# Sequence changes in a minibinder against a Nocardioides kinase

The target is a serine/threonine-protein kinase from Nocardioides, possibly one domain of a longer protein. The site is formed mostly by helices and loops, and the binder, a helical protein of 83 residues, meets it with its second and third helices.

Target sequence: MSLTYGRYRVEHQIGQGGMGVVHLATDTVLQRPVALKVVTAVLADSDEFRARFAHEAEALARLDSPHIIQIFDHGEQDGVPYIATQYVAGGDLGGLLAERGPLPSAMAASVCAQVADALHDAHRIGIVHRDVKATNVLVRDPAAADLHVYLCDFGIAKSDDSDGMTRPGGVAGTWAYLSPERADGSPATPASDVYAAGCLLWTCLTGAPPFGGTEAQVVLAHQNAPVPQLADGGDPATAMINRVLARALAKDPAARYADAAELRGDLTAAARTGSSTAAVPAAAPETAVAPSATR

Starting binder: ETIEELARENPAAAYMLRRLYSIMREDVRIIREEIRAAGGHDPAVRRQAAREAEALYKLARLEFTEFGLSEEALERFDRIVMQ

Computed backbone of the complex, before any changes:
């Protein structure tokens, strides 16, 4: 007996978050795969959750970007809400980094420029992502020379299977990308998304988040520890990336990029500079913050 | 216990509390161990532990507020976590 939601036949579970599960499913009308996000039965009885789930679907439907996961449909089956979205077989950037280690600087800058483009499109219509991180960046074809990525999971409370079990090691904790002002109680803004994109850039370059330790130590480091920088051996691409990191990760949100489009511009320039030196091995990124973050 | 009582009254708040507790319990354990390892009297260790505990508390309240939970749920969260 197969499990179905509307016209979607569930194949198997591919993820689990706090609000529900994500399945690989088949659209039986169009005969194509979808990612099917389903609210858990316990939470389906909450009018609050049903309203937030519907709001996510409607907000995502307004976004039109080559770098944002496309929503195809939403509905309800026997009182259980669901959302059908684009399925990306290539997996997420977190998995890619775990498997292959850090990205070359041009590739890291290109990936993060695509994320900045997605953020710009969302911010223009008043949507703040709130949870930019490597596992929310899907990779169309991880074997491609030029990665194409999509940002997913906009506007909902933090979800995933990182229920304390993925915190140590090479996987970012729940608040690994939390901006200093958010750590101090301020609401999420476009500037806080820009900060998280800077943390993502660092993660792509080094294989680890900017600051390590317990969740509390990470949060305090975001507020107080120096902005991380790569070791600069005179390489122009590294110098450009260090300027992007300094600005995107500025402790004061007013000192950051004015918007994600400006961040995208600098990342695009850094990617092109790194590409002109791609035949030469990039200097190994130095985790200059790692000694202070591990304290 | 108290979380189960909240689950009957407000499943969304109970879900959020369970998630936050799961994330934070290892941090709390480590903070307590750091204090214990220092003999419990080192003022620098205590100040650092207090800063860490306050950081966790601020984050928990931020998550509850952004989730849209009631003030009553937040007060119950405060009592559960601060004990």
């Amino acid at each position: 007996m197969s499990l179905t939601y509307g016209r979607y036949r569930v194949e198997h579970q591919i993820g689990q978050g706090g609000m529900g599960v994500v399945h690989l499913a088949t659209d039986t009308v169009l005969q194509r795969p979808v990612a099917l996000k389903v609210v858990t039965a316990v939470l389906a009885d909450s009018d609050e959750f049903r309203a937030r789930f519907a709001h996510e679907a409607e907000a995502l439907a307004r976004l039109d970007s080559p770098h944002i996961i496309q929503i195809f449909d939403h509905g309800e089956q026997d009182g259980v809400p669901y959302i059908a979205t684009q399925y990306v077989a290539g997996g997420d950037l977190g998995g890619l980094l775990a498997e292959r280690g850090p990205l070359p600087s041009a590739m890291a800058a290109s990936v993060c420029a695509q994320v900045a483009d997605a953020l710009h499109d969302a911010h223009r219509i008043g949507i703040v992502h709130r949870d930019v991180k490597a596992t929310n960046v899907l990779v169309r074809d991880p074997a491609a020379a030029d990665l194409h990525v999509y940002l997913c999971d906009f506007g909902i409370a933090k979800s995933d299977d990182s229920d304390g079990m993925t915190r140590p090691g090479g996987v970012a904790g729940t608040w690994a990308y939390l901006s200093p002002e958010r750590a101090d109680g301020s609401p999420a803004t476009p500037a806080s998304d820009v900060y998280a994109a800077g943390c993502l850039l660092w993660t792509c370059l080094t294989g680890a988040p900017p600051f390590g330790g317990t969740e509390a130590q990470v949060v305090l480091a975001h507020q107080n520890a120096p902005v991380p920088q790569l070791a600069d051996g005179g390489d122009p691409a590294t110098a450009m990336i260090n300027r992007v990191l300094a600005r995107a990760l500025a402790k004061d949100p007013a000192a950051r990029y004015a918007d994600a489009a400006e961040l995208r511009g600098d990342l695009t320039a850094a990617a092109r500079t790194g590409s002109s030196t791609a035949a030469v091995p990039a200097a190994a990124p130095e985790t200059a913050v790692a000694p202070s973050a591990t304290r | 216990e108290t979380i189960e009582e909240l689950a009957r009254e407000n499943p969304a708040a109970a879900y959020m509390l369970r998630r936050l507790y799961s994330i934070m319990r290892e941090d709390v354990r480590i903070i307590r161990e750091e204090i214990r390892a220092a003999g419990g009297h080192d003022p620098a260790v205590r100040r650092q532990a207090a800063r860490e505990a306050e950081a966790l508390y601020k984050l928990a309240r931020l998550e509850f507020t952004e989730f849209g939970l009631s003030e009553e749920a937040l007060e119950r969260f405060d009592r559960i976590v601060m004990q």

The site includes target G17 and G18, D160, T174 and W175, R182 to D184, and the stretch from T214 to L220. All structures and all effects of sequence changes described here are computed, not measured. Every change is made in the binder and compared with the current lead, initially the starting design.

## Trial 1: E52Y/F67D

Binder E52 rests against target A216, while binder F67 touches target M19 and hydrogen-bonds through its backbone to target R52. With E52Y/F67D, predicted binding is much weaker. The variant has no reliable placement on the target. Either the added bulk at 52 or the ring lost at 67 could be responsible.

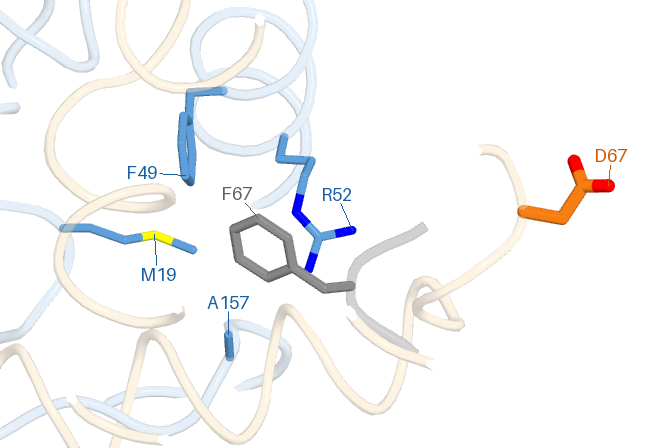
F67D laid onto the earlier pose near target M19, F49 and R52, with the old side chain gray, the new one orange and target residues blue. In every panel, a dashed line is a polar contact in that particular model; the text follows the consensus of the predictions, so the two can differ.

## Trial 2: L56A/L59N

Binder L56 lies against target A216, and binder L59 against target W175, L178 and V219. L56A/L59N is a far poorer predicted binder. No dependable pose emerges, probably because the changes strip nonpolar surface from the interface, although their shares cannot be separated.

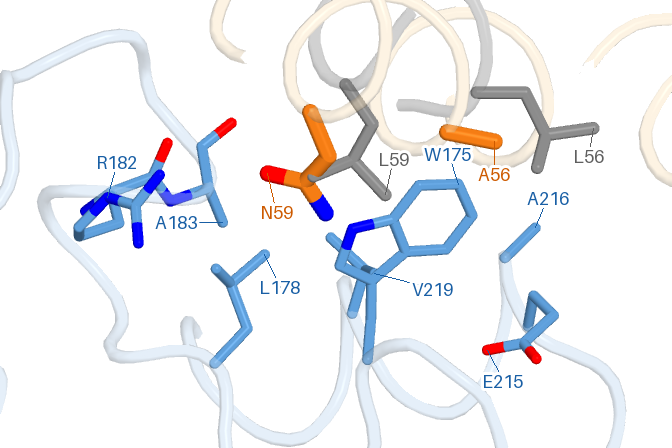
L56A/L59N laid onto the earlier pose, with target W175, L178, A216 and V219.

## Trial 3: F67H

This trial changes only binder F67, the neighbor of target M19 and R52. F67H is predicted to be advantageous and becomes the current lead. Histidine packs against target R52 and hydrogen-bonds to it, suggesting that a polar ring suits this spot. Binder Y15, M16 and L62 gain contacts with target V42, F49 and L178, respectively, while binder E63 loses a salt bridge to target K158.

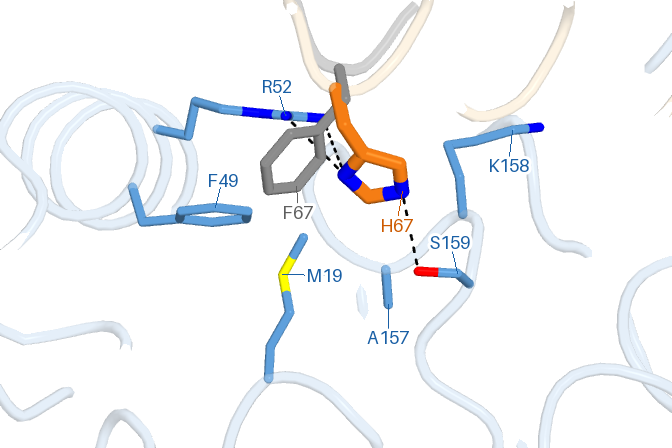
F67H with target M19, F49 and R52.

## Trial 4: L59K

In the current lead, binder L59 sits against target W175 and V219. L59K is predicted to be severely damaging. The binder finds no convincing pose, plausibly because a charged amine would have to give up water to lie between nonpolar side chains.

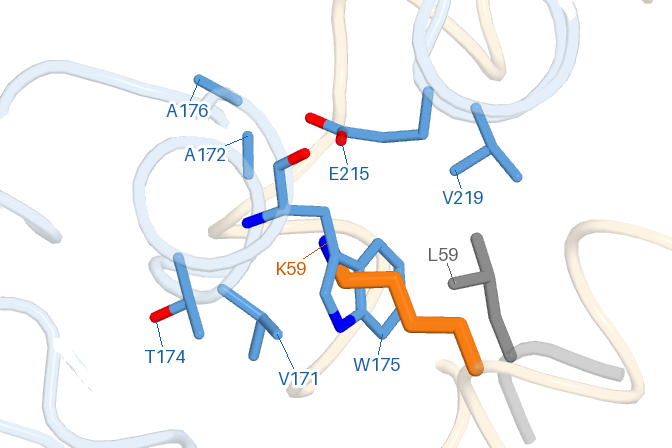
L59K laid onto the earlier pose, with target T174, W175 and V219.

## Trial 5: R19L

Binder R19 touches target G18 and hydrogen-bonds to the backbone of target S159. R19L scores below the current lead. Leucine keeps the G18 contact but cannot make the hydrogen bond, which may explain the decline.

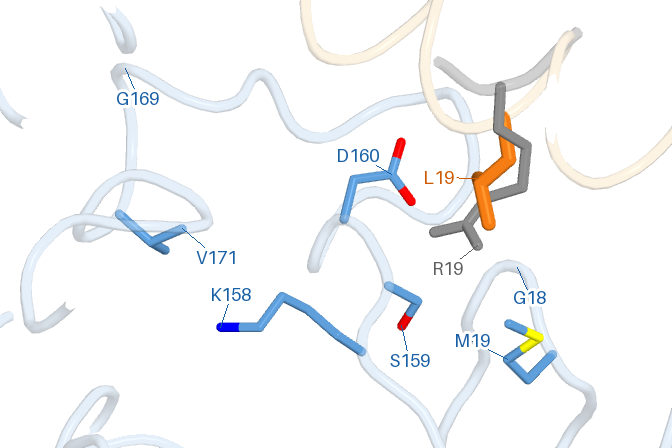
R19L with target G18, S159 and D160.

## Trial 6: I23Q/A55M

Binder I23 packs against target W175, and binder A55 against target A216 and L220. Predicted binding is weaker with I23Q/A55M. Binder Q23 hydrogen-bonds to target T174, and binder M55 additionally reaches target A183 and V219. The pose moves, giving binder E52 a hydrogen bond to target Q217 but costing binder E63 its bond to target W175. The extra contacts may not make up for the disturbance around that tryptophan.

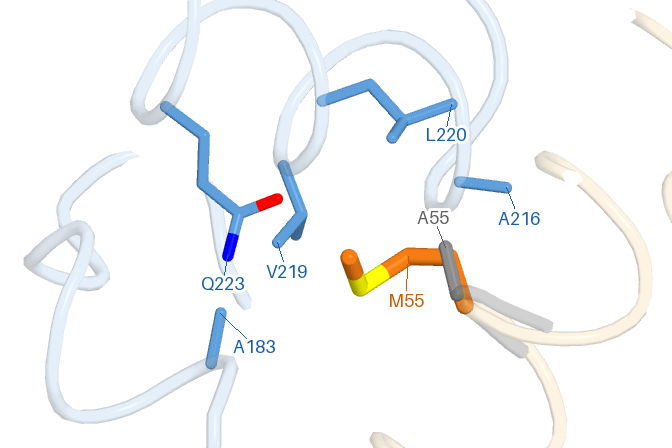
A55M with target A183, A216, V219 and L220.

## Trial 7: M24F/E34R

Binder M24 contacts target W175, and binder E34 hydrogen-bonds to target Q217. M24F/E34R is a better predicted binder, and both changes are carried forward. Binder F24 spans target W175 and E215, whereas binder R34 only grazes Q217. Binder I23 gains contact with target E215 and binder D27 a hydrogen bond to target T214, while binder M16 leaves target F49. Aromatic packing on the tryptophan is a plausible benefit, but neither change is tested alone.

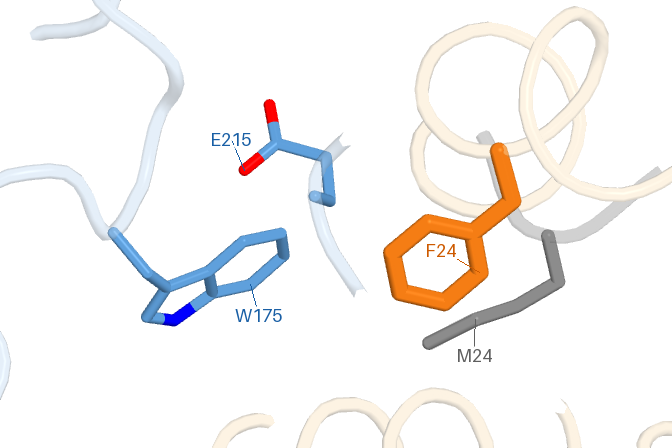
M24F with target W175 and E215.

## Trial 8: D27E

Binder D27 lies against target T214 and E215, hydrogen-bonding to T214 and to the backbone of E215 and A216. D27E is predicted to be helpful and joins the current lead. Glutamate keeps the backbone bonds but drops the one to T214. In the adjusted pose, binder I30 meets target T214, binder I23 and F24 leave target E215, and binder A55 leaves target A216. The longer side chain may present its carboxylate more comfortably to the backbone amides at the start of this target helix.

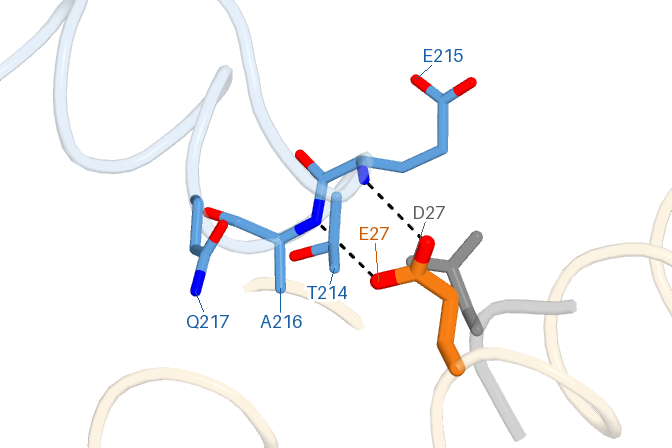
D27E with target T214, E215 and A216.

## Trial 9: R19K/R34I

Binder R19 now forms a salt bridge with target D160, and binder R34 is in marginal contact with target Q217. R19K/R34I scores far below the current lead. Its position on the target is uncertain. Lysine retains the charge but may not match arginine's reach and hydrogen bonding; R34I could also be responsible.

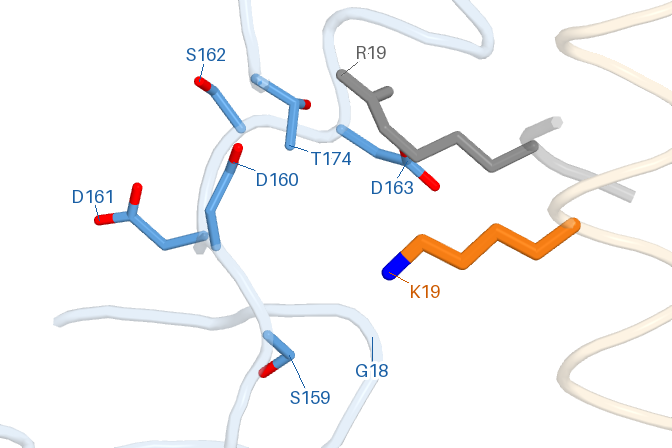
R19K with target S159, D160 and D161.

## Trial 10: L59E

Binder L59 still contacts target W175 and V219. L59E is predicted to be very harmful, and no reliable pose results. Since lysine also fares badly, the likely problem is placing a charge of either sign on this nonpolar patch.

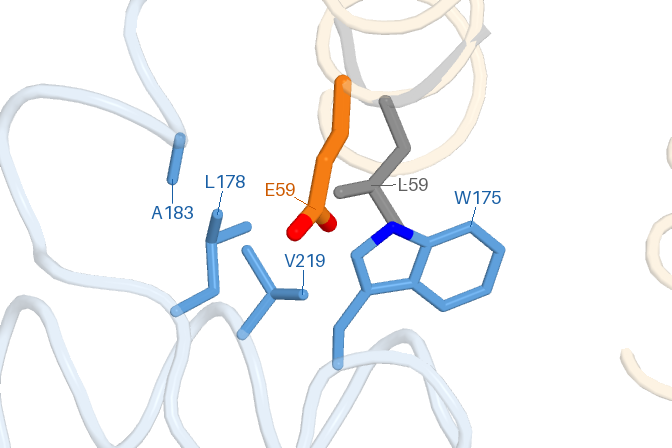
L59E laid onto the earlier pose, with target W175, L178 and V219.

## Trial 11: A55N

Binder A55 rests on target L220. Predicted binding is far weaker with A55N. Asparagine touches target V219 and L220 and hydrogen-bonds to target Q223, but the binder shifts, bringing its Y15 to target D161 and its L62 away from target L178. Together with the methionine variant, this suggests little room for a larger side chain.

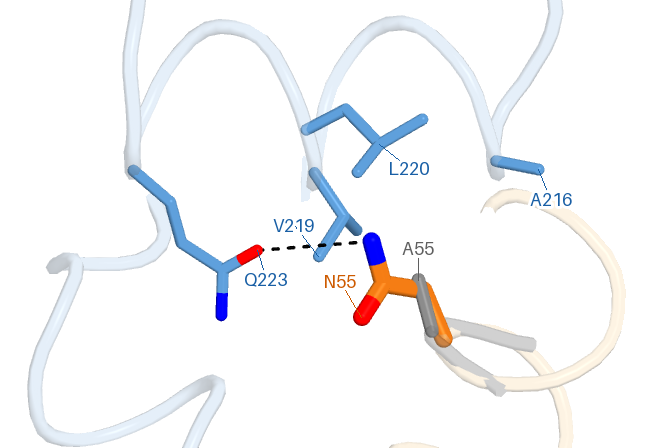
A55N with target V219, L220 and Q223.

## Trial 12: R51H

Binder R51 only brushes target L220. R51H is predicted to be tolerated, scoring about level with the current lead, and is not retained. Histidine makes equally faint contact, so this position probably contributes little.

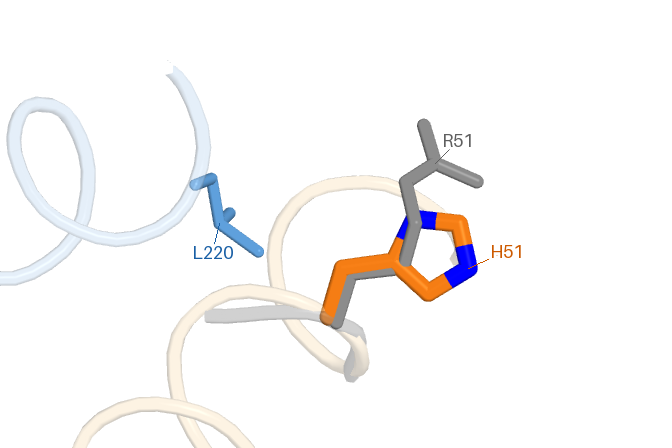
R51H with target L220.

## Trial 13: R19N/I23Y

Binder R19 pairs with target D160, and binder I23 lies on target W175. R19N/I23Y is a much poorer predicted binder. Binder N19 has no stable partner, while binder Y23 touches target V171 and hydrogen-bonds to target E215. The altered pose adds contacts for binder Y15 and L59, but binder L20 and F24 leave target W175 and binder E27 leaves target T214. Both the missing salt bridge and the reduced packing on W175 could contribute.

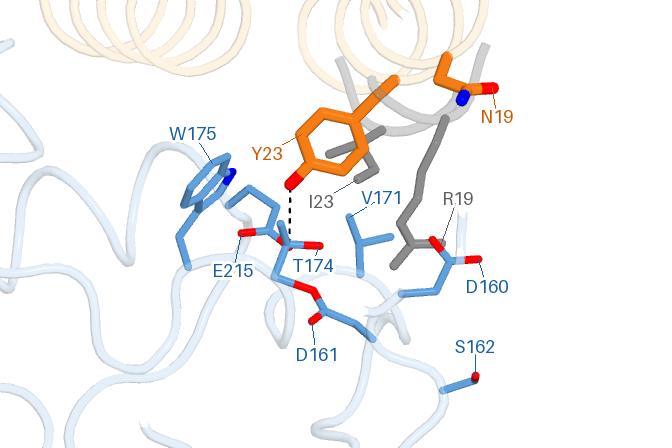
R19N/I23Y with target D160, V171, W175 and E215.

## Trial 14: E27H/L59F

Binder E27 bonds to the backbone of target E215 and A216, and binder L59 meets target W175 and V219. E27H/L59F is predicted to be highly damaging. Without a dependable pose, the cause is unclear: histidine removes the carboxylate, and phenylalanine, though nonpolar, may be too bulky.

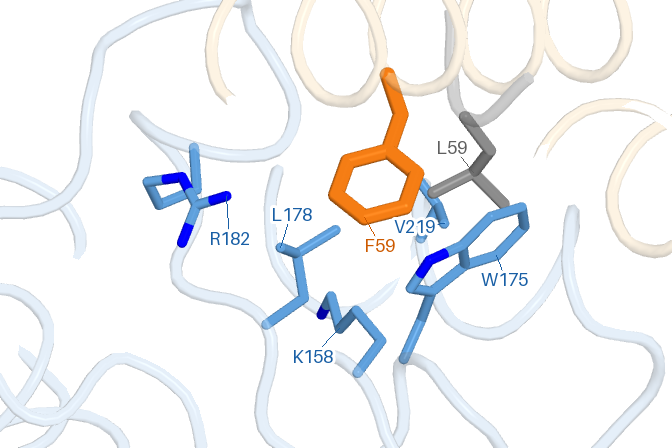
L59F with target W175, L178 and V219.

## Trial 15: E27W

Only binder E27, which adjoins target T214, E215 and A216, changes here. E27W scores far below the current lead and yields no convincing complex. Tryptophan cannot accept hydrogen bonds from backbone amides as a carboxylate does, and it probably crowds the site too.

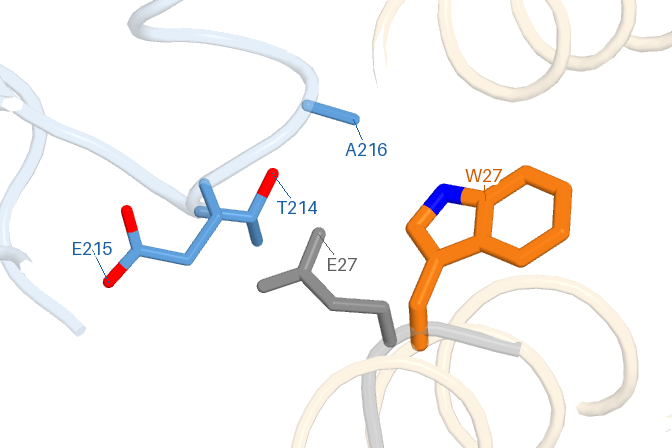
E27W laid onto the earlier pose, with target T214, E215 and A216.

## Trial 16: E27D/T65R

Binder E27 engages the backbone of target E215 and A216, whereas binder T65 has no lasting target contact. Predicted binding is weaker with E27D/T65R. Binder D27 keeps the backbone bonds and regains the one to target T214, and binder R65 bonds to the backbone of target G185. The pose shifts, and binder Y15 gains contacts with target G18, T40 and V42. These additions do not explain the decline, which agrees with the earlier preference for glutamate but may also involve T65R.

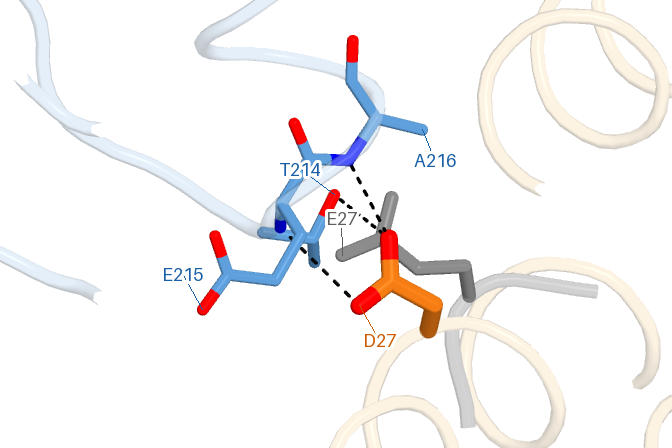
E27D with target T214, E215 and A216.

## Trial 17: P11V

Binder P11 scarcely reaches target V42. P11V is predicted to be harmless but brings no clear gain, so the current lead stands. Valine packs against target V42 as the pose moves, suggesting that this peripheral contact adds little.

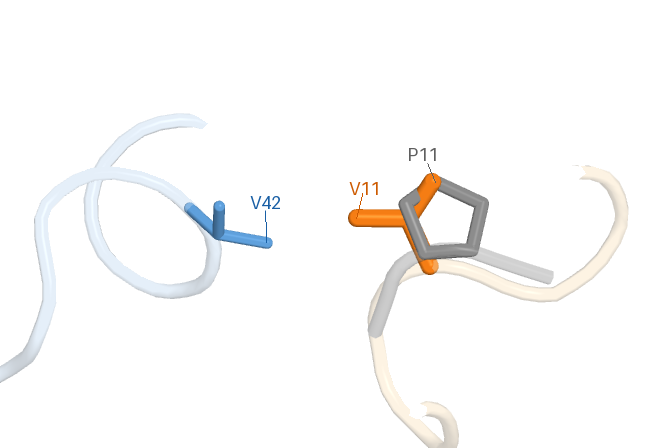
P11V with target V42.

## What the target favors

The best design overall comes from trial 8. It carries M24F/D27E/E34R/F67H, and its predicted binding is much stronger than that of the starting design, with a confidently modelled interface.

Final binder: ETIEELARENPAAAYMLRRLYSIFREEVRIIRERIRAAGGHDPAVRRQAAREAEALYKLARLEFTEHGLSEEALERFDRIVMQ

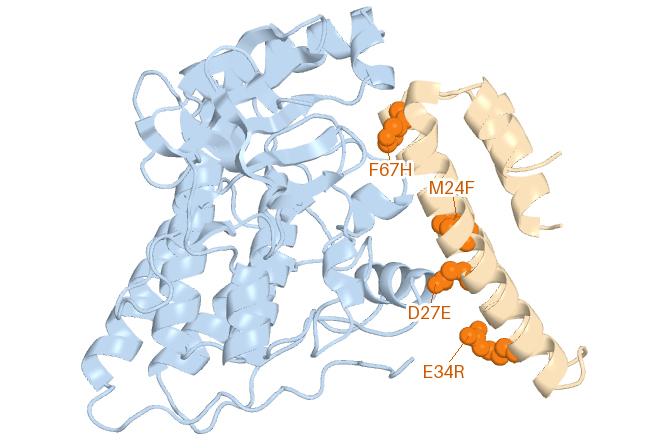
The final complex, with the target pale blue, the binder pale orange and side chains that differ from the start as orange spheres.

The predictions favor a nonpolar core around target W175, supplied by binder L20, I23, F24 and L59, with binder E63 hydrogen-bonding to the tryptophan. Leucine is the preferred residue among those tried at binder position 59, where it also meets target V219. Beside it, a small alanine at 55 suits target L220, and binder L56 covers target A216.

Around this core, the predictions favor a carboxylate at binder position 27, preferably glutamate, facing the backbone of target E215 and A216, and arginine at 19 near target D160. Histidine is favored over phenylalanine at 67, although it is not among the final design's main contacts. Binder K58 and E66 form salt bridges with target D184 and R182, respectively, but are untested. Binder positions 11 and 51 appear more permissive.

The predictions argue against charge at binder position 59, larger residues at 55, a bulky ring at 27 and loss of the arginine at 19. Added contacts are not favored when they come at the expense of those around target W175.